The target is a DUF306 domain-containing protein from Gammaproteobacteria.

Target sequence: MNKFLISMLFAVVSISLAYAKNVAPQFSDYPVKAVYTGKTAKLDLSDPSANMFRTRLRDALTQKPDFAGEYVTTMWGCGGGCRVYSFVNKRTGQLLADGFGGEERTEDVIATRPNSRLLVTQEEHMDQNYTVDKVTTRFYVLEKNRFKLLKTITQPTSKTQ

Starting binder: MGISEEQIRLVKEALEESGFRDVDVYPSSSDDPSVAFVRISGRDYVAIVFEDEILLAPVRRRR

Every structure and outcome here is computed rather than measured, so all effects on binding are predictions.

Q: What happens with binder replacements Leu10 to Phe, Phe37 to Leu, Glu53 to Val and Ala57 to Leu? Leu10 rests against target Tyr19, and Phe37 against target Gln155, Thr157 and Lys159. Glu53 forms a salt bridge with target Arg113, while Ala57 grazes target Ile110 and Gln122.

A: The candidate underperforms the start in silico by a wide margin, and no reliable complex emerges. Valine cannot keep the salt bridge and Leu57 may crowd its site, but neither effect is isolated.

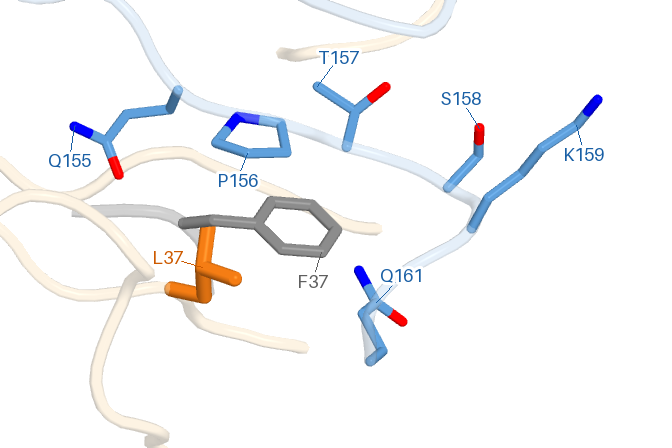
Phe37 to Leu near target Gln155, Thr157 and Lys159, with the old side chain gray, the new one orange and target residues blue. Only one of the repeated predictions is pictured each time, with dashes for its possible hydrogen bonds; some don't hold up in repeat predictions, and the text doesn't count them.

Q: How about Ser30 to Thr, Leu56 to Asn and Ala57 to Leu? Loop residue Ser30 brushes target Ile153, while strand residues Leu56 and Ala57 lightly touch target Leu9.

A: This candidate heavily underperforms in silico. Its position on the target is too uncertain to read contacts. Polar asparagine may suit the greasy surroundings poorly, and Leu57 is again a suspect.

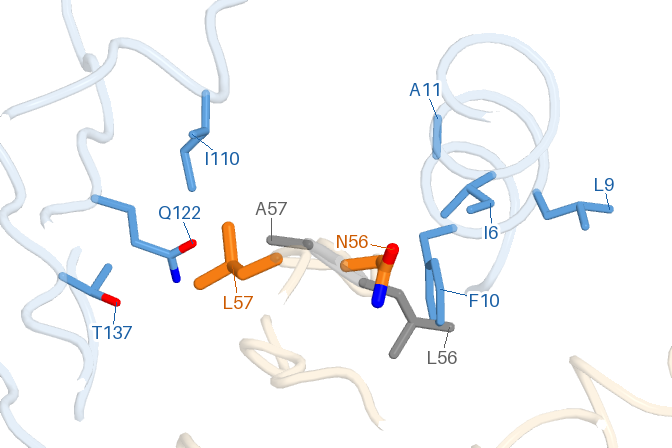
Ala57 to Leu and Leu56 to Asn near target Leu9, Phe10, Ile110 and Gln122.

Q: What comes of Glu6 to Arg, Leu15 to Met, Tyr26 to Lys and Leu55 to Tyr? Glu6 skims target Tyr19, Tyr26 skims target Lys159, and Leu55 lies near target Phe10, Ile110 and Ala111. Leu15 has no lasting contact.

A: In silico it underperforms badly, with no dependable placement. Tyrosine may be too bulky at 55, or Lys26 may repel target Lys159.

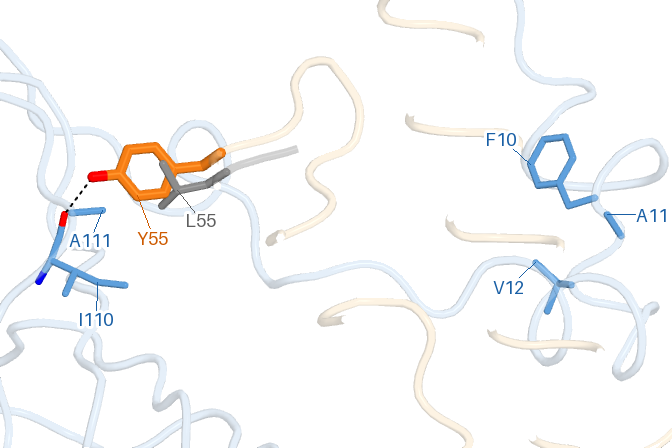
Leu55 to Tyr near target Phe10, Ile110 and Ala111.

Q: And Leu15 to Val, Ser18 to Phe, Pro27 to Ser and Pro58 to His? The first two are helix positions without steady target contact. Pro27 brushes target Gln155, and Pro58 target Met8 and Glu124.

A: The result underperforms sharply in silico. The binder shifts, and Ser27 hydrogen-bonds to the backbone of target Pro156, but Ser34 loses its bond to target Lys151 and Phe37 leaves target Gln155. The prolines may have been holding the binder in shape.

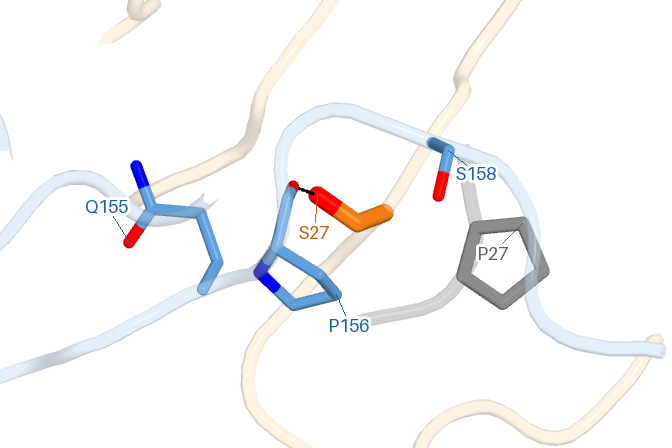
Pro27 to Ser near target Gln155 and Pro156, with the old binder laid onto the new pose.

Q: How do Ile3 to Met, Phe20 to Tyr, Ile48 to Met and Arg61 to Tyr fare? Ile48, on a strand, sits against target Thr137 and Phe139, and Arg61 against target Val132. Ile3 grazes target Tyr19, and Phe20 has no regular partner.

A: They underperform in silico. Met48 reaches target Ile110 but gives up Phe139, while Tyr61 keeps target Val132 and adds a backbone hydrogen bond to target Glu124. Flexible methionine may fill the hydrophobic site less snugly than branched isoleucine.

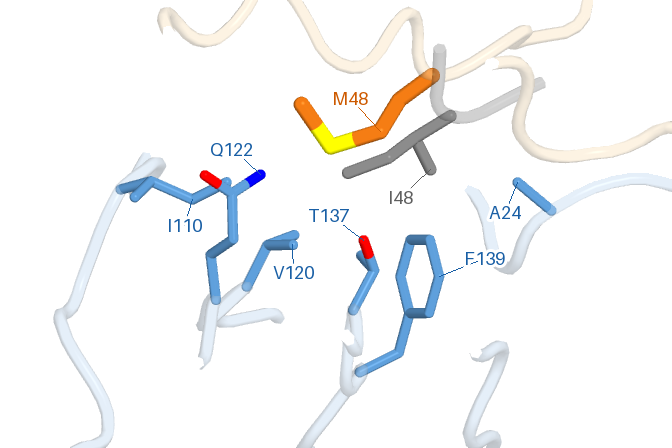
Ile48 to Met among target Ile110, Thr137 and Phe139.

Q: What about Ser18 to Ala, Leu55 to Ile and Val59 to Ile? Ser18 makes no steady contact, Leu55 lightly meets target Ile110 and Ala111, and loop residue Val59 leans on target Val132.

A: This candidate outperforms the start in silico and becomes the running best, carrying all three replacements forward. Ile59 keeps target Val132 and also reaches Thr157, while Ile55 stays peripheral. The extra carbon at 59 plausibly improves packing, and alanine favors a helix, though the credit cannot be divided.

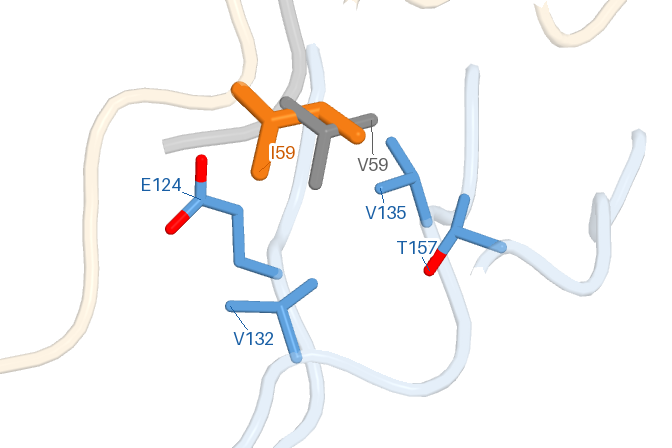
Val59 to Ile near target Val132, Val135 and Thr157.

Q: Where do Phe50 to Met, Glu51 to Lys and Ile54 to Val lead? Phe50 nestles among target Ala24, Pro25, Gln26, Phe27 and Phe139. Glu51 lies against target Gln26 and hydrogen-bonds to it through the backbone, while Ile54 has no stable contact.

A: The candidate underperforms the running best in silico. Met50 retains only target Gln26 and Phe27, Lys51 preserves the backbone bond, and Val54 meets target Leu17. Thinner packing at 50 could contribute, but it is not tested alone.

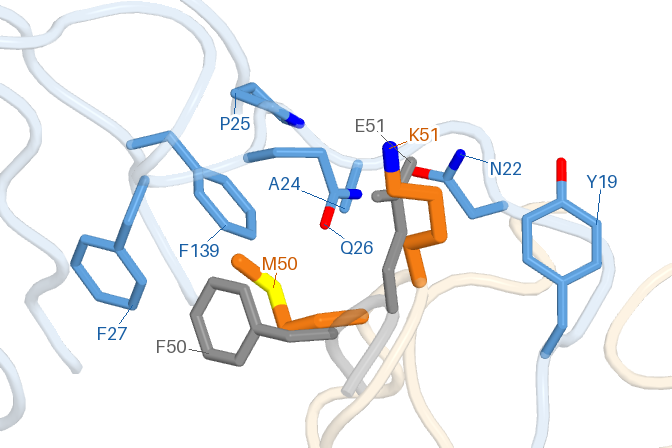
Phe50 to Met and Glu51 to Lys near target Gln26, Phe27 and Phe139, with the old binder laid onto the new pose.

Q: What follows from Gln7 to Ile, Tyr26 to Met, Phe37 to Leu and Ala57 to Val? Gln7 has no steady partner. Tyr26 contacts target Gln161, Phe37 covers target Gln155 and Thr157, and Ala57 grazes target Gln122.

A: In silico it roughly matches the running best, which stays. The binder shifts, Ile7 finds target Tyr19, Val57 presses on target Gln122, and Met26 lets go. Leu37 keeps both partners, suggesting that an aromatic ring is optional there.

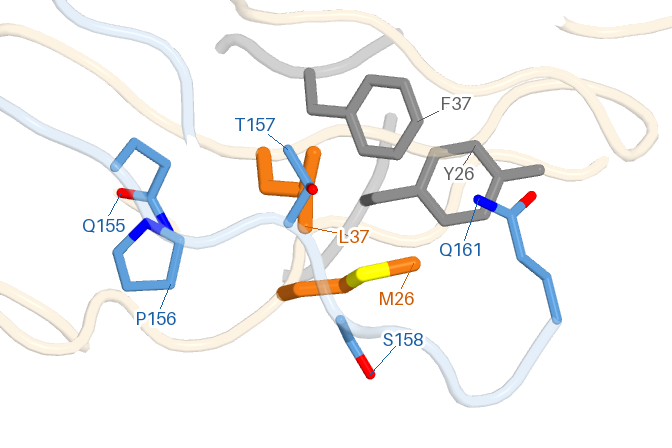
Phe37 to Leu and Tyr26 to Met near target Gln155, Thr157 and Gln161.

Q: What if Ser29 to Gly accompanies Phe50 to Met and Glu51 to Lys? Ser29 just reaches target Pro156, Phe50 spans target Ala24 through Phe27 plus Phe139, and Glu51 meets target Gln26.

A: The candidate comes out about level in silico and is not kept. Gly29 makes no lasting contact, and Met50 again holds only target Gln26 and Phe27. Methionine is therefore tolerable in some settings, and the earlier drop may have involved Val54, unless Gly29 compensates here.

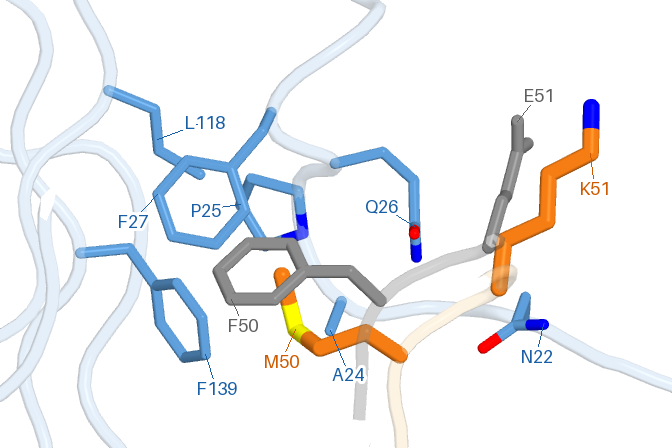
Phe50 to Met and Glu51 to Lys near target Ala24, Gln26 and Phe27.

Q: How does the binder take Tyr26 to Gln, Ser28 to Asn, Ile59 to Thr and Arg60 to Leu? Tyr26 touches target Gln161, Ser28 hydrogen-bonds to target Gln155, and Ile59 contacts target Val132 and Thr157. Arg60 forms a salt bridge with target Asp108, despite target Arg83 nearby.

A: It underperforms severely in silico. The binder moves, Asn28 trades the hydrogen bond for contact with target Lys159, and Thr59 loses both partners. Leu60 keeps a backbone bond to target Glu124 but cannot form the salt bridge. These losses probably add up.

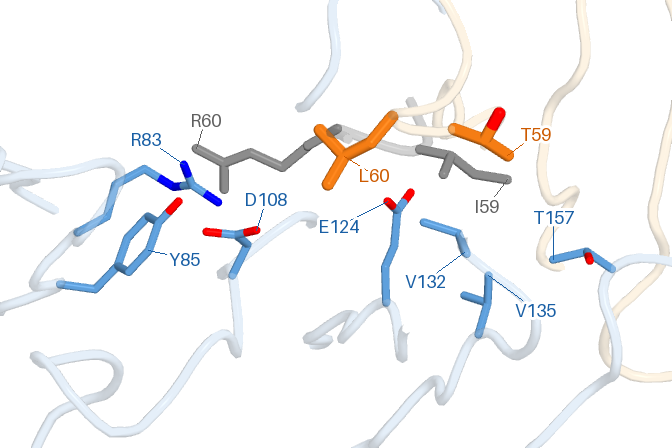
Arg60 to Leu and Ile59 to Thr near target Asp108, Glu124 and Val132.

Q: And Phe37 to Asn, Phe50 to Met and Ile59 to Arg? All three are hydrophobic contacts, with Phe37 against target Gln155 and Thr157, Phe50 around target Phe27, and Ile59 against target Val132 and Thr157.

A: Together they underperform greatly in silico. Asn37 hydrogen-bonds to target Gln155 and the Pro156 backbone, Met50 loses target Ala24 and Pro25, and Arg59 leaves target Val132. Since Met50 has been tolerated before, the polar side chains at 37 and 59 seem the likelier causes.

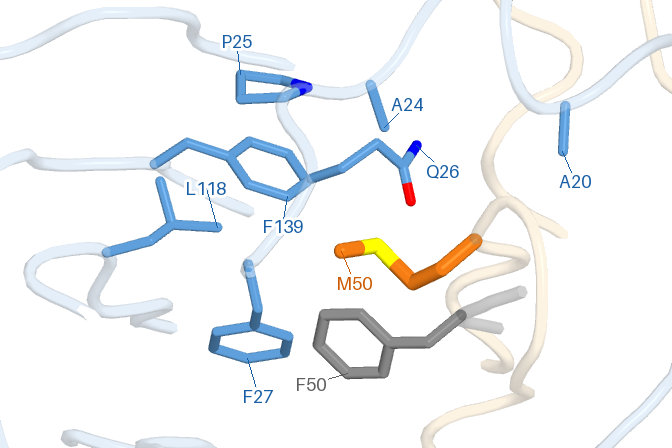
Phe50 to Met near target Ala24, Pro25, Phe27 and Phe139.

Q: What do Leu10 to Val, Asp31 to Arg, Phe37 to Ile and Ala57 to Leu do? Leu10 and Asp31 have no steady contact in the running best. Phe37 rests on target Gln155 and Thr157, and Ala57 skims target Ile110 and Gln122.

A: The candidate underperforms by a long way in silico. Ile37 keeps its partners and Leu57 sits more firmly against its own, so contacts explain little. Still, every candidate with Leu57 has fallen far behind, whereas one with Val57 held level, hinting at a size limit.

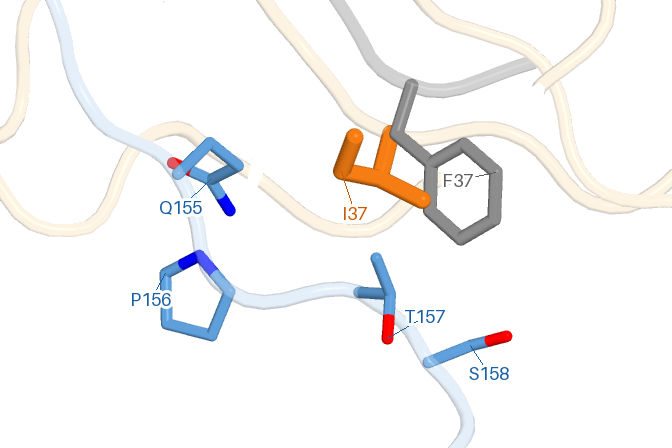
Phe37 to Ile near target Gln155 and Thr157.

Q: How about Arg9 to Met, Phe37 to Leu, Arg39 to Ser and Glu51 to Met? Neither arginine steadily engages the target. Phe37 contacts target Gln155 and Thr157, and Glu51 target Gln26.

A: There is little change in silico, and the running best stands. Leu37 lies against target Thr157 and Lys159, while Met51 adds target Val23 and keeps the backbone bond to Gln26. Position 51 seems permissive because that bond needs no particular side chain.

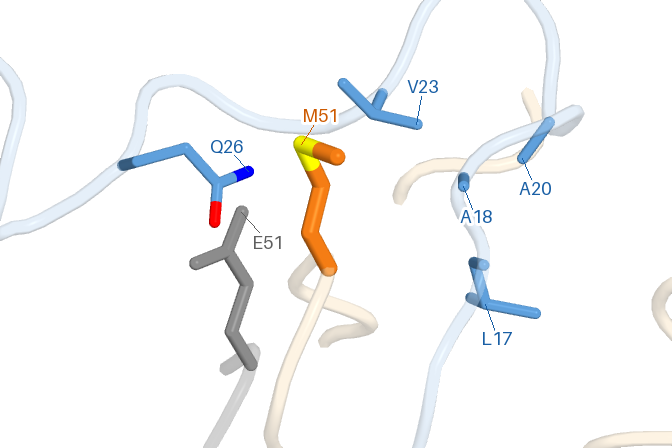
Glu51 to Met near target Val23 and Gln26.

Q: What is the effect of Ser29 to His, Arg62 to Ala and Arg63 to Phe? Ser29 brushes target Pro156, both tail arginines brush target Met126, and Arg62 also approaches target Glu124.

A: This set underperforms in silico. His29 settles against target Pro156, but Phe63 finds no partner and Ile59 loses target Thr157. Removing positive charge near target Glu124 may matter, though the old contacts were faint.

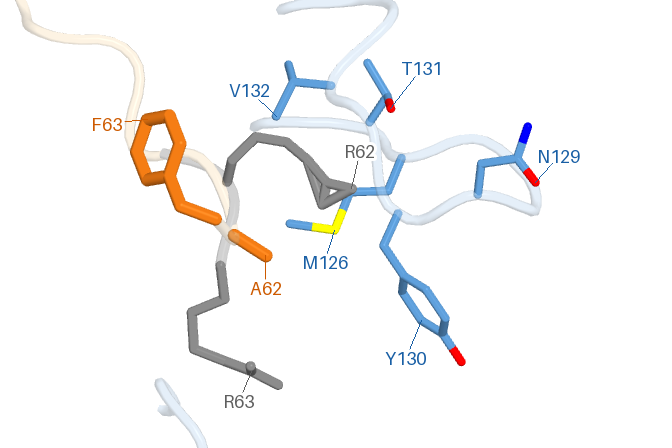
Arg62 to Ala and Arg63 to Phe near target Met126, Tyr130 and Val132.

Q: What happens with Leu10 to Glu, Glu51 to Lys, Asp52 to Asn and Arg61 to Gly? Leu10 and Asp52 lack steady contacts, Glu51 bonds to target Gln26 through the backbone, and Arg61 grazes target Glu124, Met126 and Val132.

A: The candidate outperforms the running best in silico and replaces it, so all four replacements carry forward. Gly61 gains a backbone hydrogen bond to target Glu124, and Val46 gains one to target Gln122. Lys51 keeps its bond, while Glu10 and Asn52 touch only lightly. Glycine's flexibility may help the tail settle, but no replacement is isolated.

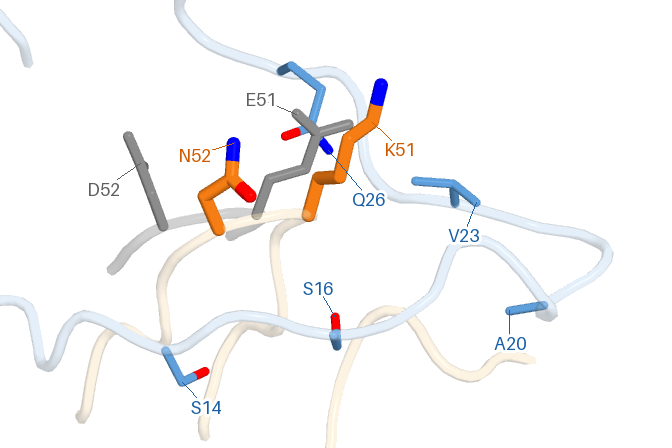
Glu51 to Lys and Asp52 to Asn near target Ser14, Val23 and Gln26.

Q: Where do Arg39 to Phe, Phe50 to His and Ile54 to Leu take the design? Arg39 sits near the like-charged target Lys159, Phe50 fills its site by target Phe27 and Phe139, and Ile54 skims target Ala11 through Val13.

A: In silico the result underperforms dramatically, yielding no trustworthy complex. Histidine may be too polar for the site at 50, although the other replacements could share responsibility.

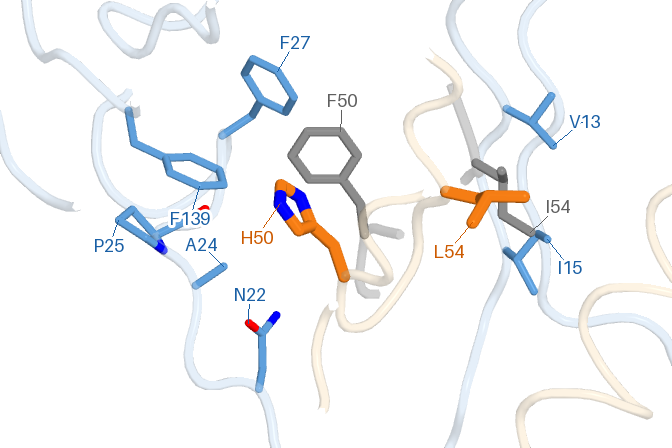
Phe50 to His and Ile54 to Leu near target Val13, Phe27 and Phe139.

Q: And Ala14 to Lys, Ser29 to Lys and Phe50 to Tyr? Ala14 has no regular partner, Ser29 brushes target Gln155, and Phe50 touches target Ala24 through Phe27 as well as Phe139.

A: This candidate underperforms in silico. Neither lysine engages firmly. Tyr50 hydrogen-bonds to the backbone of target Pro25 but loses Phe139, and Ile48 leaves target Ile110. Accommodating the hydroxyl may disturb the hydrophobic packing.

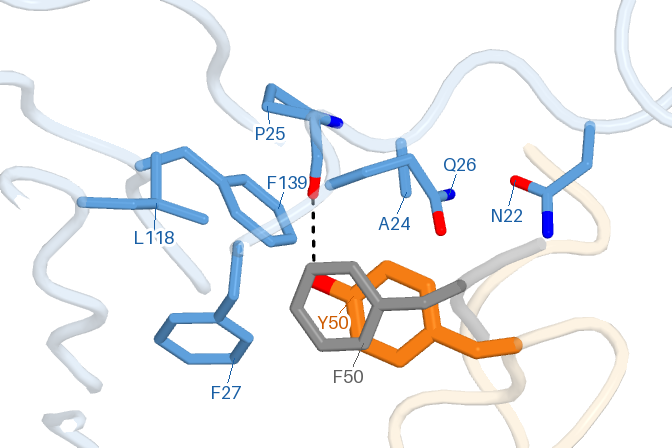
Phe50 to Tyr near target Pro25, Phe27 and Phe139.

Q: What comes of Leu15 to Met, Ser28 to Leu, Val46 to Ser and Arg63 to Ile? Ser28 hydrogen-bonds to target Gln155 and Gln161. Val46 lies against target Val135 and Gln155, with a backbone bond to target Gln122. Arg63 grazes target Met126, and Leu15 has no steady contact.

A: It underperforms in silico, leaving the running best unchanged. Leu28 cannot make serine's hydrogen bonds, and Ser46 bonds to target Gln122 but gives up valine's packing. Ile63 reaches target Thr157 as Ile59 leaves it. The lost bonds and packing probably outweigh that gain.

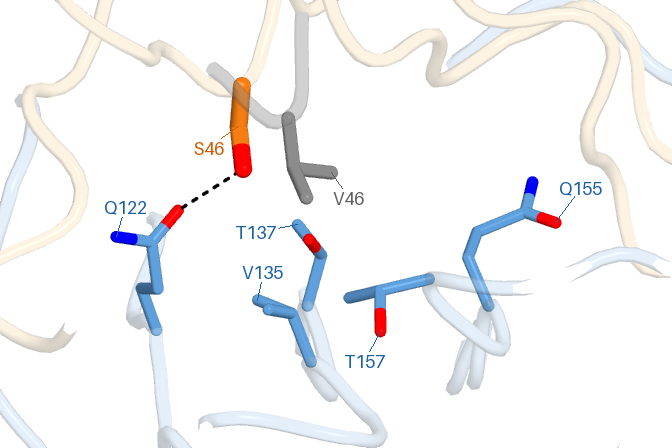
Val46 to Ser near target Gln122, Val135 and Gln155.

The overall best keeps Leu10 to Glu, Ser18 to Ala, Glu51 to Lys, Asp52 to Asn, Leu55 to Ile, Val59 to Ile and Arg61 to Gly. It outperforms the start in silico, with a confidently predicted interface.

Final binder: MGISEEQIREVKEALEEAGFRDVDVYPSSSDDPSVAFVRISGRDYVAIVFKNEIILAPIRGRR

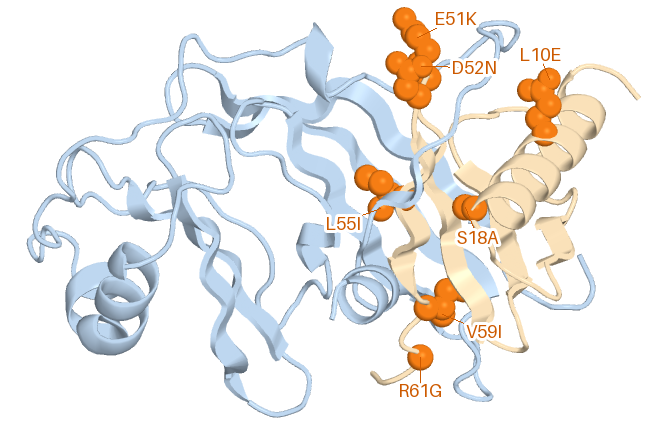
The whole final complex, with the target pale blue, the binder pale orange and side chains that differ from the start as orange spheres.

The predictions favor a binder with hydrophobic side chains at its main contacts: Phe50 by target Phe27 and Phe139, Ile48 by target Ile110 and Thr137, Val35 by target Ile153, and Val46 and Ile59 by target Val135. Position 37 accepts phenylalanine or leucine against target Thr157.

Around these, they favor small hydrogen-bonding serines at 28 and 34, and salt bridges from binder Asp32, Asp44, Glu53 and Arg60 to target Lys151, Lys159, Arg113 and Asp108, respectively. Positions 51 and 61 bond through the backbone, with lysine and glycine in the best design.

Because replacements came in groups, the cautions are inferences. The predictions argue against polar side chains at 37, 46, 50 and 59, leucine at 57, replacing the prolines at 27 and 58, and trading existing packing or salt bridges for a new hydrogen bond.